The starting design is an antibody Fv against a LexA repressor DNA-binding domain-containing protein, possibly just one domain of it.

Target: MNIRGDHLTEREERILKCIREVIAERGEAPTIREIGRSVGLSSLSSVAYHLEQMEQLAVIRHAER

Starting design: VH: QVQLVQSGAEVKKPGSSVKVSCKASGGIVSNLLISWVRQAPGQGLEWMGWIVSSLGKTNYAQKFQGRVIITADESSNTAYMELNSLKSEDTAVYYCAKAHEEESSLWVVFLPGAFDIWGQGTMVTVSS VL: DIVLTQTPLSLPVSLGDQASISCRSSQSLLSSVGDNYLHWYLQKPGQSPKLLIYKASNRFSGVPDRFSGSGSGTDFTLKISRVEAEDLGVYFCSQGSYNFTATFGAGTKLELK

Backbone model:
């Protein structure tokens, strides 16, 4: 069963854009706080929720270094 | 650099199953997005499914749902594709391939549909 | 399912010619953030496919600069500025959007006249 469907939400697409742009510019991922500012989410738990959903869709995974 | 080496050619009878292996080196298989793609003789490419084992996540093309099982074994660093209830139209070369990644110190972003490293292919012939 | 239509299916060329291959998608491959999830491969006879271009226009590592990709949304083009013998084979486009499935075009065979 796919509770959220098979697609990123618009907000999650913006989060992904933020991640890619910061990696391209700095070689490092943005912090959760930076992501929140970029996409208009003041709650860090809201950003974390979306990142978890994106992981469940296999768009991203944590780098384990 | 990641390399993918597949098991050897197989000849199977209709109704049987085949399990093709894809051993990774230069990377940890459980952290890769590994797709399986087949190519019937003289035909184009057909995506079958993928696995990201570290996330416990698989996805199968609708055509193969119920017949294909994709797994990975961390201890051997090997992914597997098992196709059941074989028919003559399943005669094909079967490839494993990994998705291209955009990496940082915190996240890896998978690029779906862009497969940058491919195994050498495994011919599976289904004949009566 | 997203259908990718390649034209032509066969493209006879002489060495040194410019070649142009089209891929048309039944749905837009442009994300809300401006990326096109359309990719190009070359499969030489007897070999696995090799990635040439990802996200419509980015050359993969080691791909010669005579290969270029362009287009957006539903219409995409792969160009080879001067065809060399090593470029002969079948070219495939693929898509992989946010639904995390992939589909491929039927292929374009680049062959000598």
């Amino acid at each position: 069963m796919n509770i959220r469907g098979d697609h990123l939400t618009e907000r999650e697409e913006r989060i992904l854009k933020c991640i890619r742009e910061v990696i391209a510019e700095r070689g490092e991922a943005p912090t959760i706080r930076e992501i929140g500012r970029s996409v208009g989410l003041s709650s860090l738990s809201s950003v974390a929720y979306h990142l978890e959903q994106m992981e469940q869709l296999a768009v991203i995974r944590h780098a384990e270094r | 650099q990641v390399q993918l080496v597949q098991s050897g050619a197989e000849v199977k009878k209709p109704g049987s199953s085949v399990k093709v292996s894809c051993k990774a080196s230069g990377g940890i298989v459980s952290n890769l997005l590994i797709s399986w793609v087949r190519q019937a003789p003289g035909q184009g490419l057909e995506w079958m499914g993928w696995i990201v084992s570290s996330l416990g996540k698989t996805n199968y093309a609708q055509k193969f749902q119920g017949r294909v099982i994709i797994t990975a074994d961390e201890s051997s660093n090997t992914a597997y594709m098992e196709l059941n209830s074989l028919k003559s139209e399943d005669t094909a070369v079967y490839y494993c391939a990994k998705a291209h990644e955009e990496e940082s110190s915190l996240w890896v972003v998978f690029l779906p549909g862009a497969f940058d490293i491919w195994g050498q292919g495994t011919m599976v012939t289904v004949s009566s | 399912d997203i259908v990718l239509t390649q034209t032509p299916l066969s493209l006879p060329v002489s060495l040194g010619d410019q070649a142009s291959i089209s891929c048309r998608s039944s749905q837009s491959l442009l994300s809300s953030v401006g990326d096109n999830y359309l990719h190009w491969y070359l499969q030489k006879p007897g070999q696995s496919p090799k990635l040439l271009i990802y996200k419509a226009s980015n050359r993969f590592s080691g791909v010669p600069d005579r290969f270029s990709g362009s287009g957006s949304g539903t219409d995409f083009t792969l160009k080879i500025s001067r065809v060399e013998a090593e470029d002969l084979g079948v070219y495939f486009c693929s898509q992989g959007s946010y639904n995390f499935t992939a589909t491929f075009g039927a292929g374009t065979k680049l062959e000598l006249k």

Numbering is sequential along each chain. The heavy CDR-H3 loop pairs backbone to backbone with target Val59, Arg61 and Ala63, while light CDR-L1 lies against the target helix bearing Glu13, Lys17 and Arg20. All structures and binding outcomes here are computed, not measured.

## Trial 1

Is the variant with heavy p.Glu102Tyr and light p.Asp35Glu better, worse or tied?

Prediction: far better, so it becomes the parent sequence. In CDR-H3, Glu102 only grazes target Arg20, whereas tyrosine lies against Arg20 and Ile23. Light Glu35 preserves the salt bridge to Arg20. The ring's added nonpolar contact plausibly helps, though neither edit is tested alone.

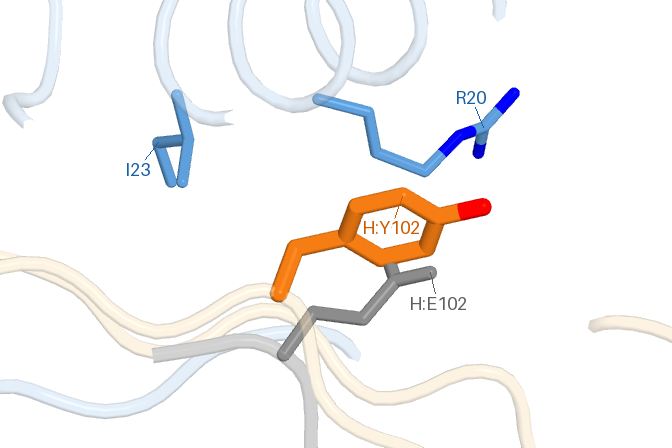
Heavy p.Glu102Tyr with target Arg20 and Ile23, showing the old side chain in gray, the new in orange and target residues in blue. Each close-up shows one of several predicted models, with close polar atoms joined by dashes; the text counts only contacts that most of the models share.

## Trial 2

True or false: would heavy p.Ser105Gly and p.Phe110Ile with light p.Tyr37Ser favor binding?

Prediction: false; they strongly disfavor it. Heavy Gly105 lacks serine's hydrogen bonds to target Glu28. Heavy Ile110 keeps the backbone pairing but leans on target Val59 instead of Arg61, and light Ser37 loses an already faint contact. Any of these could contribute.

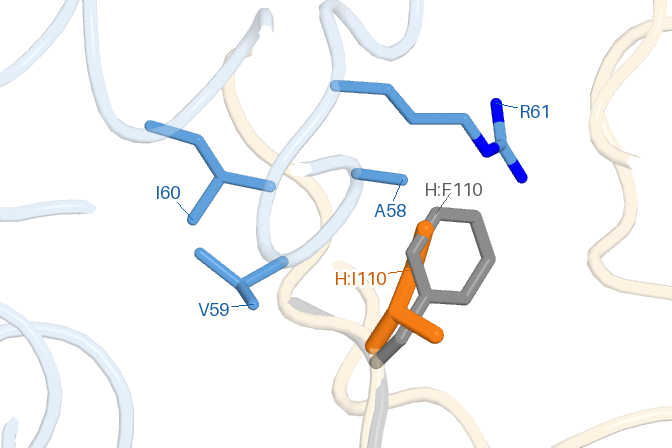
Heavy p.Phe110Ile with target Ala58, Val59, Ile60 and Arg61.

## Trial 3

Does the variant with heavy p.Val52Leu, p.Ser54Gln and p.Val108Gln bind less well than the parent sequence?

Prediction: yes, much less well. In CDR-H2, position 52 stays marginal. Both glutamines hydrogen-bond to target Arg61, but heavy Leu55 loses its packing there and position 108 leaves target Ala63. New polar bonds may not repay lost nonpolar fit.

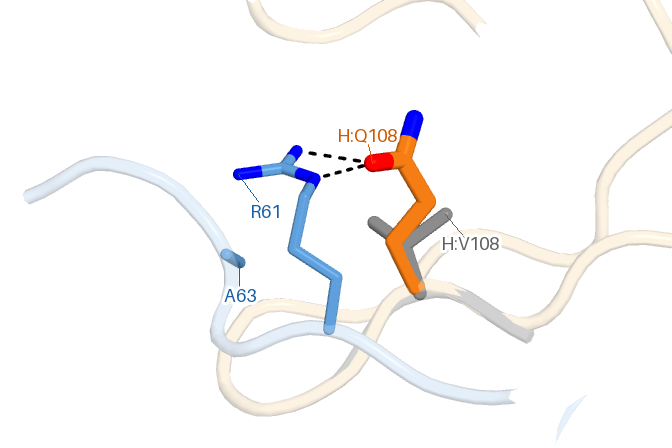
Heavy p.Val108Gln with target Arg61 and Ala63.

## Trial 4

Better, worse or tie: how does heavy p.Asn31Tyr and p.Ser105Asp with light p.Phe100Tyr compare?

Prediction: about a tie, and the parent sequence stays. In CDR-H1, Tyr31 holds target Arg61 but drops a hydrogen bond to Glu64. Heavy Asp105 gives up the bonds to target Glu28, and light Tyr100 leaves target Leu57 and Val59. These contacts appear dispensable, unless the edits offset one another.

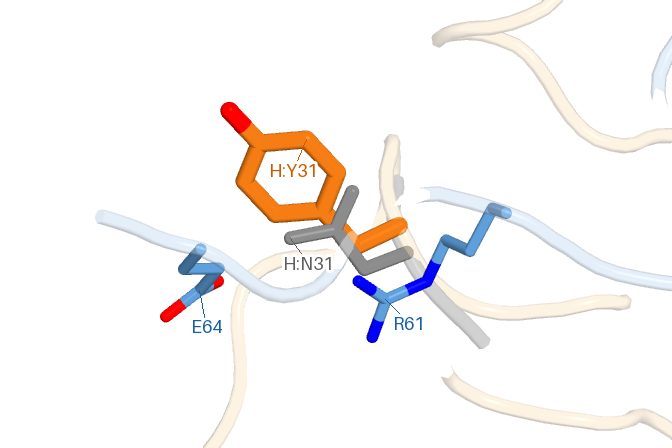
Heavy p.Asn31Tyr with target Arg61 and Glu64.

## Trial 5

Is it true that heavy p.Leu55Asn, p.Trp107Gln and p.Phe110Val would favor binding?

Prediction: false; binding is heavily disfavored. Heavy Trp107 spans target Ala29, Leu51, Ile60, Arg61 and His62, while glutamine retains only Ala29. Heavy Asn55 trades packing for a bond to the target Gln56 backbone, and heavy Val110 shifts from Arg61 to Val59. Lost hydrophobic coverage is the likely cost.

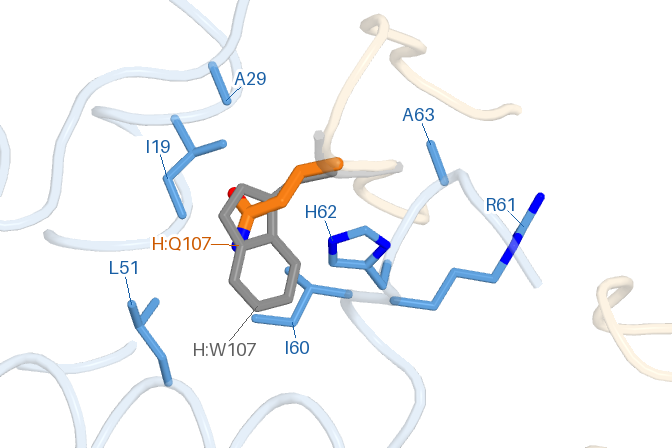
Heavy p.Trp107Gln with target Ala29, Leu51, Ile60, Arg61 and His62.

## Trial 6

Do heavy p.Asn31Lys, p.Trp107Pro and p.Val109Leu weaken binding?

Prediction: yes, greatly. No reliable bound arrangement emerges, so the new contacts are unknown. Proline removes the broad tryptophan ring and constrains the backbone, while leucine may crowd the space Val109 fills among target Leu16, Ile19, Arg20 and Ile60.

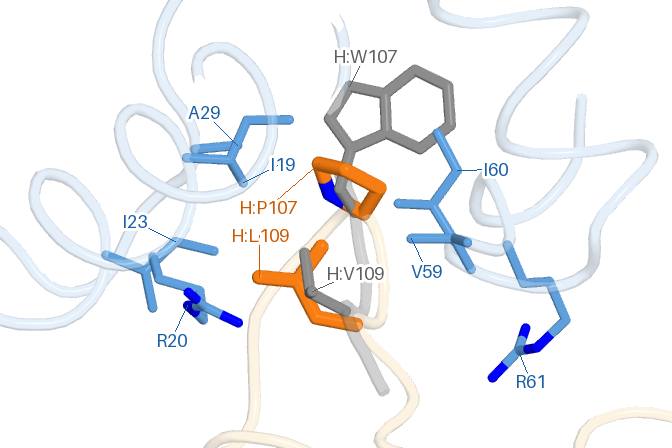
Heavy p.Val109Leu and p.Trp107Pro with target Ile19, Arg20, Ala29, Ile60 and Arg61.

## Trial 7

Which tag suits heavy p.Asn31Lys with p.Leu106Glu: better, worse or tie?

Prediction: better, and both edits enter the parent sequence. Heavy Glu106 keeps the backbone bond to target Ala63. Heavy Lys31 keeps its backbone bond to target Arg61, but loses Glu64 and brings like charges together. The contacts do not explain the gain. Lysine's acceptance here suggests that trial 6 suffers from its other edits.

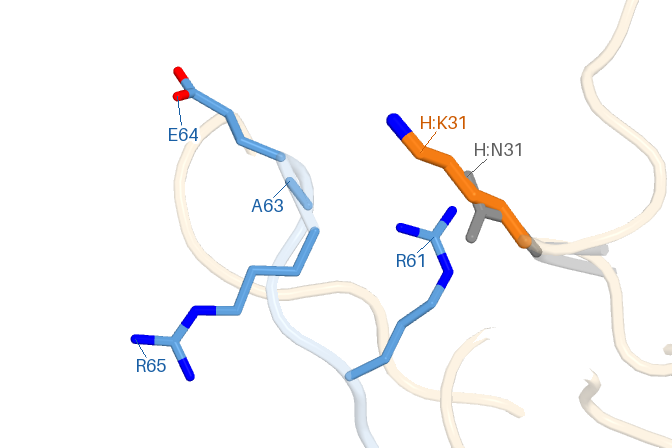
Heavy p.Asn31Lys with target Arg61, Ala63, Glu64 and Arg65.

## Trial 8

True or false: would heavy p.Ser104Tyr and p.Ser105Val with light p.Ser32Gly favor binding?

Prediction: false; they disfavor it sharply, leaving the binder's placement uncertain. In the parent sequence, heavy Ser104 nestles against target Ile23, Glu28 and Ala29, heavy Ser105 bonds to Glu28, and light Ser32 touches target Glu10. Bulkier residues may not fit this stretch of CDR-H3.

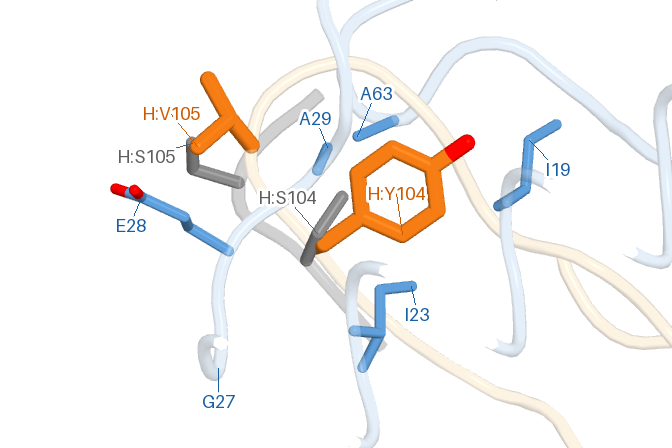
Heavy p.Ser104Tyr and p.Ser105Val with target Ile23, Glu28 and Ala29.

## Trial 9

Does the variant with heavy p.Trp107Glu and p.Val108Ile bind less well?

Prediction: yes, far less well, with no dependable docking. Isoleucine modestly enlarges a side chain resting on target Arg61 and Ala63. Glutamate seems the harsher edit, putting a charge where tryptophan covers target Leu51 and Ile60.

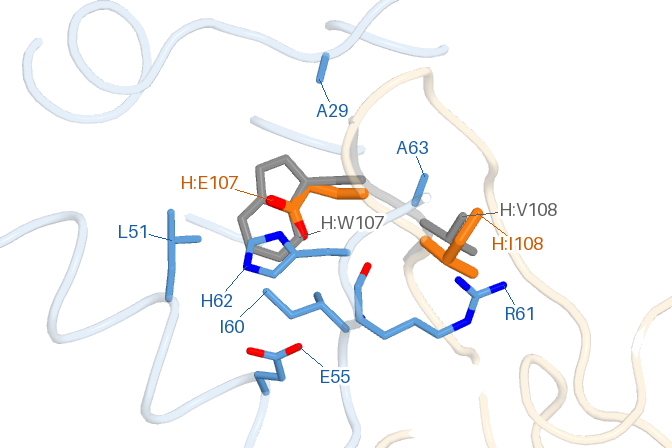
Heavy p.Trp107Glu and p.Val108Ile with target Leu51, Ile60, Arg61 and Ala63.

## Trial 10

Is heavy p.Val109Met with light p.Tyr98Thr better, worse or a tie?

Prediction: far worse. Methionine reaches the same target residues as valine, although heavy Trp107 slips off target Ala29. In CDR-L3, threonine keeps target Leu8 but loses Leu16, Val59 and tyrosine's hydrogen bond to Arg20. That shortened reach is the more visible explanation.

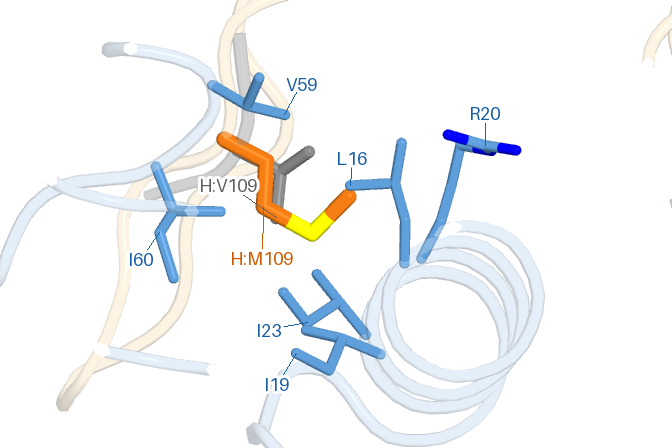
Heavy p.Val109Met with target Leu16, Ile19, Arg20 and Ile60.

## Trial 11

Is it true that heavy p.Lys31Met, p.Tyr102Val and p.Ser105Ile would favor binding?

Prediction: false; they count strongly against it. Heavy Met31 holds target Arg61 without the charge repulsion. However, heavy Val102 reaches only target Ile23, losing Arg20, and heavy Ile105 makes no bonds to target Glu28. This fits a useful role for the ring at 102, without isolating it.

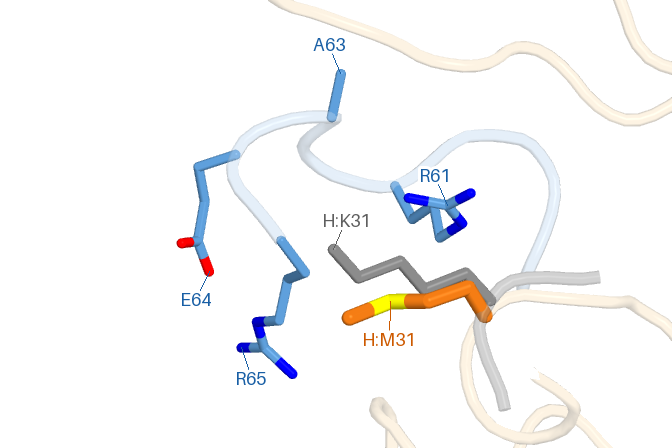
Heavy p.Lys31Met with target Arg61, Ala63, Glu64 and Arg65.

## Trial 12

Does heavy p.Ser104Trp with light p.Val33Asp and p.Lys55Arg weaken binding?

Prediction: yes, by a wide margin. Tryptophan reaches further, to target Ile19, Pro30, Ile35 and Leu51, but heavy Tyr102 loses target Arg20 and heavy Ser105 loses Glu28. Light Asp33 exchanges contact with target Arg14 and Lys17 for a salt bridge to Arg20, beside which light Arg55 remains a like charge. The large ring may displace its neighbors.

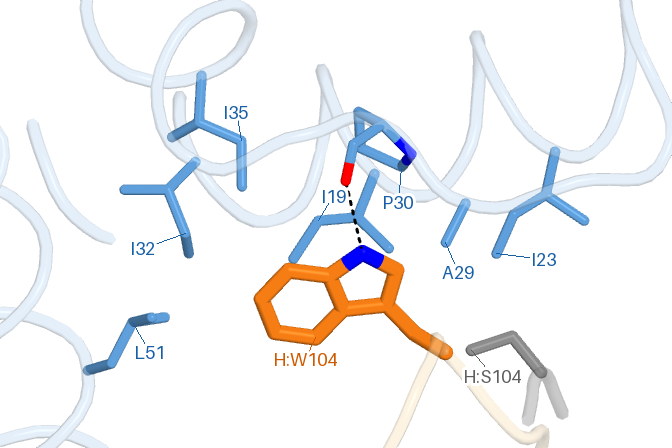
Heavy p.Ser104Trp with target Ile19, Ile23, Ala29, Pro30, Ile35 and Leu51.

## Trial 13

Better, worse or tie: where does heavy p.Lys31Trp with light p.Ser32Tyr and p.Tyr98Ile fall?

Prediction: worse. Heavy Trp31 adds contact with target Glu64, and light Tyr32 with target Thr9 and Glu13. Light Ile98 picks up Glu13 too, but loses Leu16 and the Arg20 hydrogen bond. Threonine shares those losses, suggesting that tyrosine's length and hydroxyl matter.

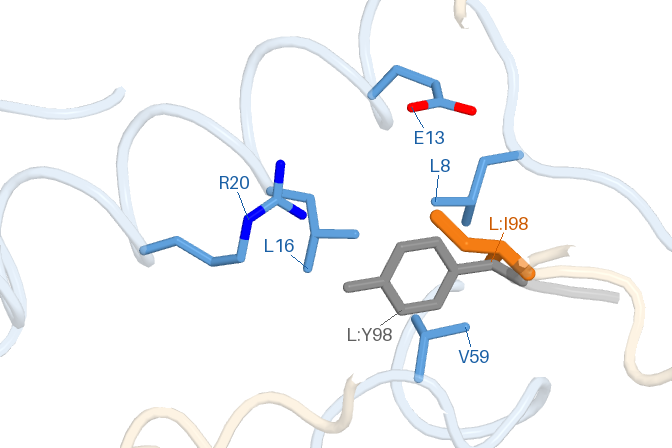
Light p.Tyr98Ile with target Leu8, Glu13, Leu16, Arg20 and Val59.

## Trial 14

True or false: would heavy p.Ser105Lys with p.Val108Gln favor binding?

Prediction: false; the pair strongly disfavors it. Despite its opposite charge, heavy Lys105 forms no salt bridge to replace serine's bonds with target Glu28. Heavy Gln108 again gains a bond to target Arg61 while losing its packing on Ala63. Since the Glu28 bonds vanish without net cost in trial 4, glutamine is a reasonable suspect.

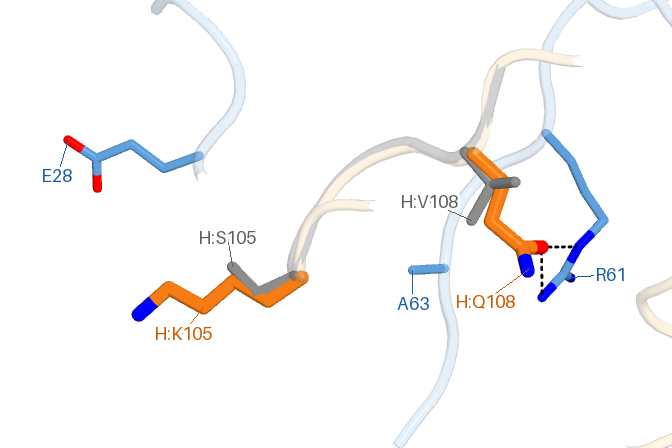
Heavy p.Val108Gln and p.Ser105Lys with target Glu28, Arg61 and Ala63.

## Trial 15

Does the variant with heavy p.Lys31Ala and light p.Val33Arg bind less well?

Prediction: yes, much less well, and its position on the target is unresolved. Alanine shortens a side chain that lies along target Arg61. Light Val33 sits against target Glu13, Arg14 and Lys17, where a long, positive arginine could meet crowding and repulsion.

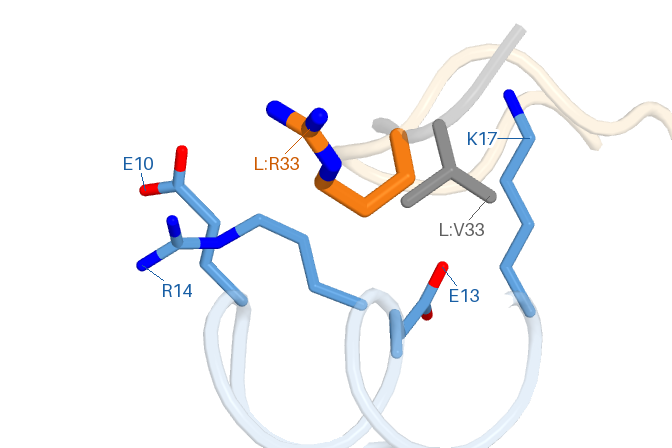
Light p.Val33Arg with target Glu10, Glu13, Arg14 and Lys17.

## Trial 16

Is heavy p.Glu103Lys with light p.Ser32Val and p.Ala102Ile better, worse or tied?

Prediction: better, and all are kept. Light Val32 extends its contact from target Glu10 to Glu13, and light Tyr37 gains a hydrogen bond to target Arg20. Heavy 103 still only brushes target Ile23 and Gly27, and light 102 makes no lasting contact. A closer CDR-L1 fit may help, but no single edit can be credited.

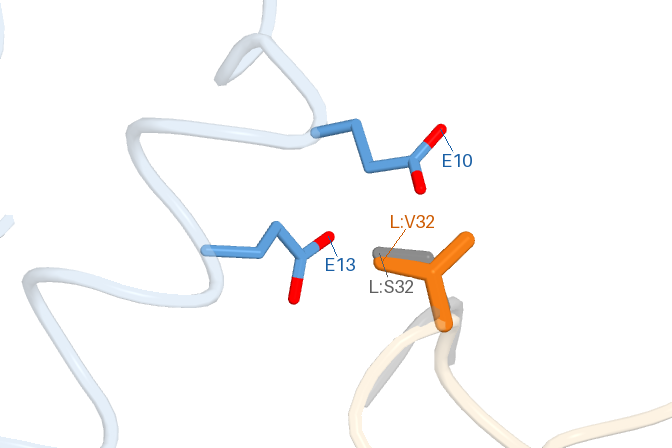
Light p.Ser32Val with target Glu10 and Glu13.

## The best design and the target's preferences

The best design combines the edits of trials 1, 7 and 16. It has a confidently modelled interface and is predicted to bind far better than the start.

Final design: VH: QVQLVQSGAEVKKPGSSVKVSCKASGGIVSKLLISWVRQAPGQGLEWMGWIVSSLGKTNYAQKFQGRVIITADESSNTAYMELNSLKSEDTAVYYCAKAHEYKSSEWVVFLPGAFDIWGQGTMVTVSS VL: DIVLTQTPLSLPVSLGDQASISCRSSQSLLSVVGENYLHWYLQKPGQSPKLLIYKASNRFSGVPDRFSGSGSGTDFTLKISRVEAEDLGVYFCSQGSYNFTITFGAGTKLELK

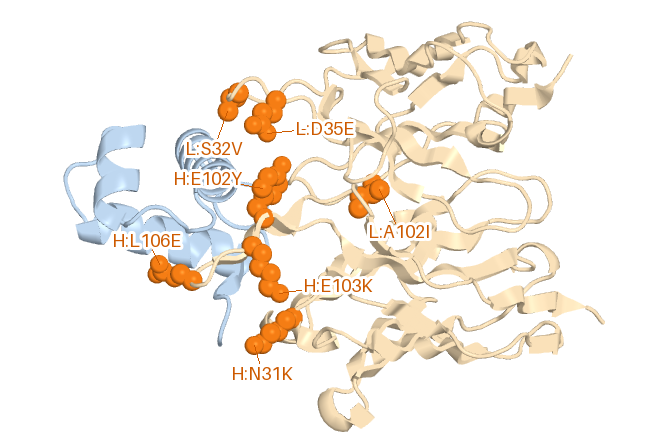
The final complex, with the target pale blue, the binder pale orange and side chains that differ from the start as orange spheres.

Because edits always come in groups, the preferences at each position are inferences. The predictions favor a CDR-H3 backbone paired with target Val59, Arg61 and Ala63, carrying large aromatics at heavy 107 and 110 and compact valines at 108 and 109. Around target Arg20, they favor tyrosines at heavy 102 and light 37 and 98, with an acid at light 35. Small nonpolar residues suit light 32 and 33 along the target helix, leucine suits heavy 55, and serines suit heavy 104 and 105. Heavy 31 appears more tolerant, bonding to target Arg61 through its backbone.

The predictions argue against replacing heavy Trp107 or light Tyr98, adding bulk at heavy 104, putting charge at light 33, or trading nonpolar packing for extra hydrogen bonds.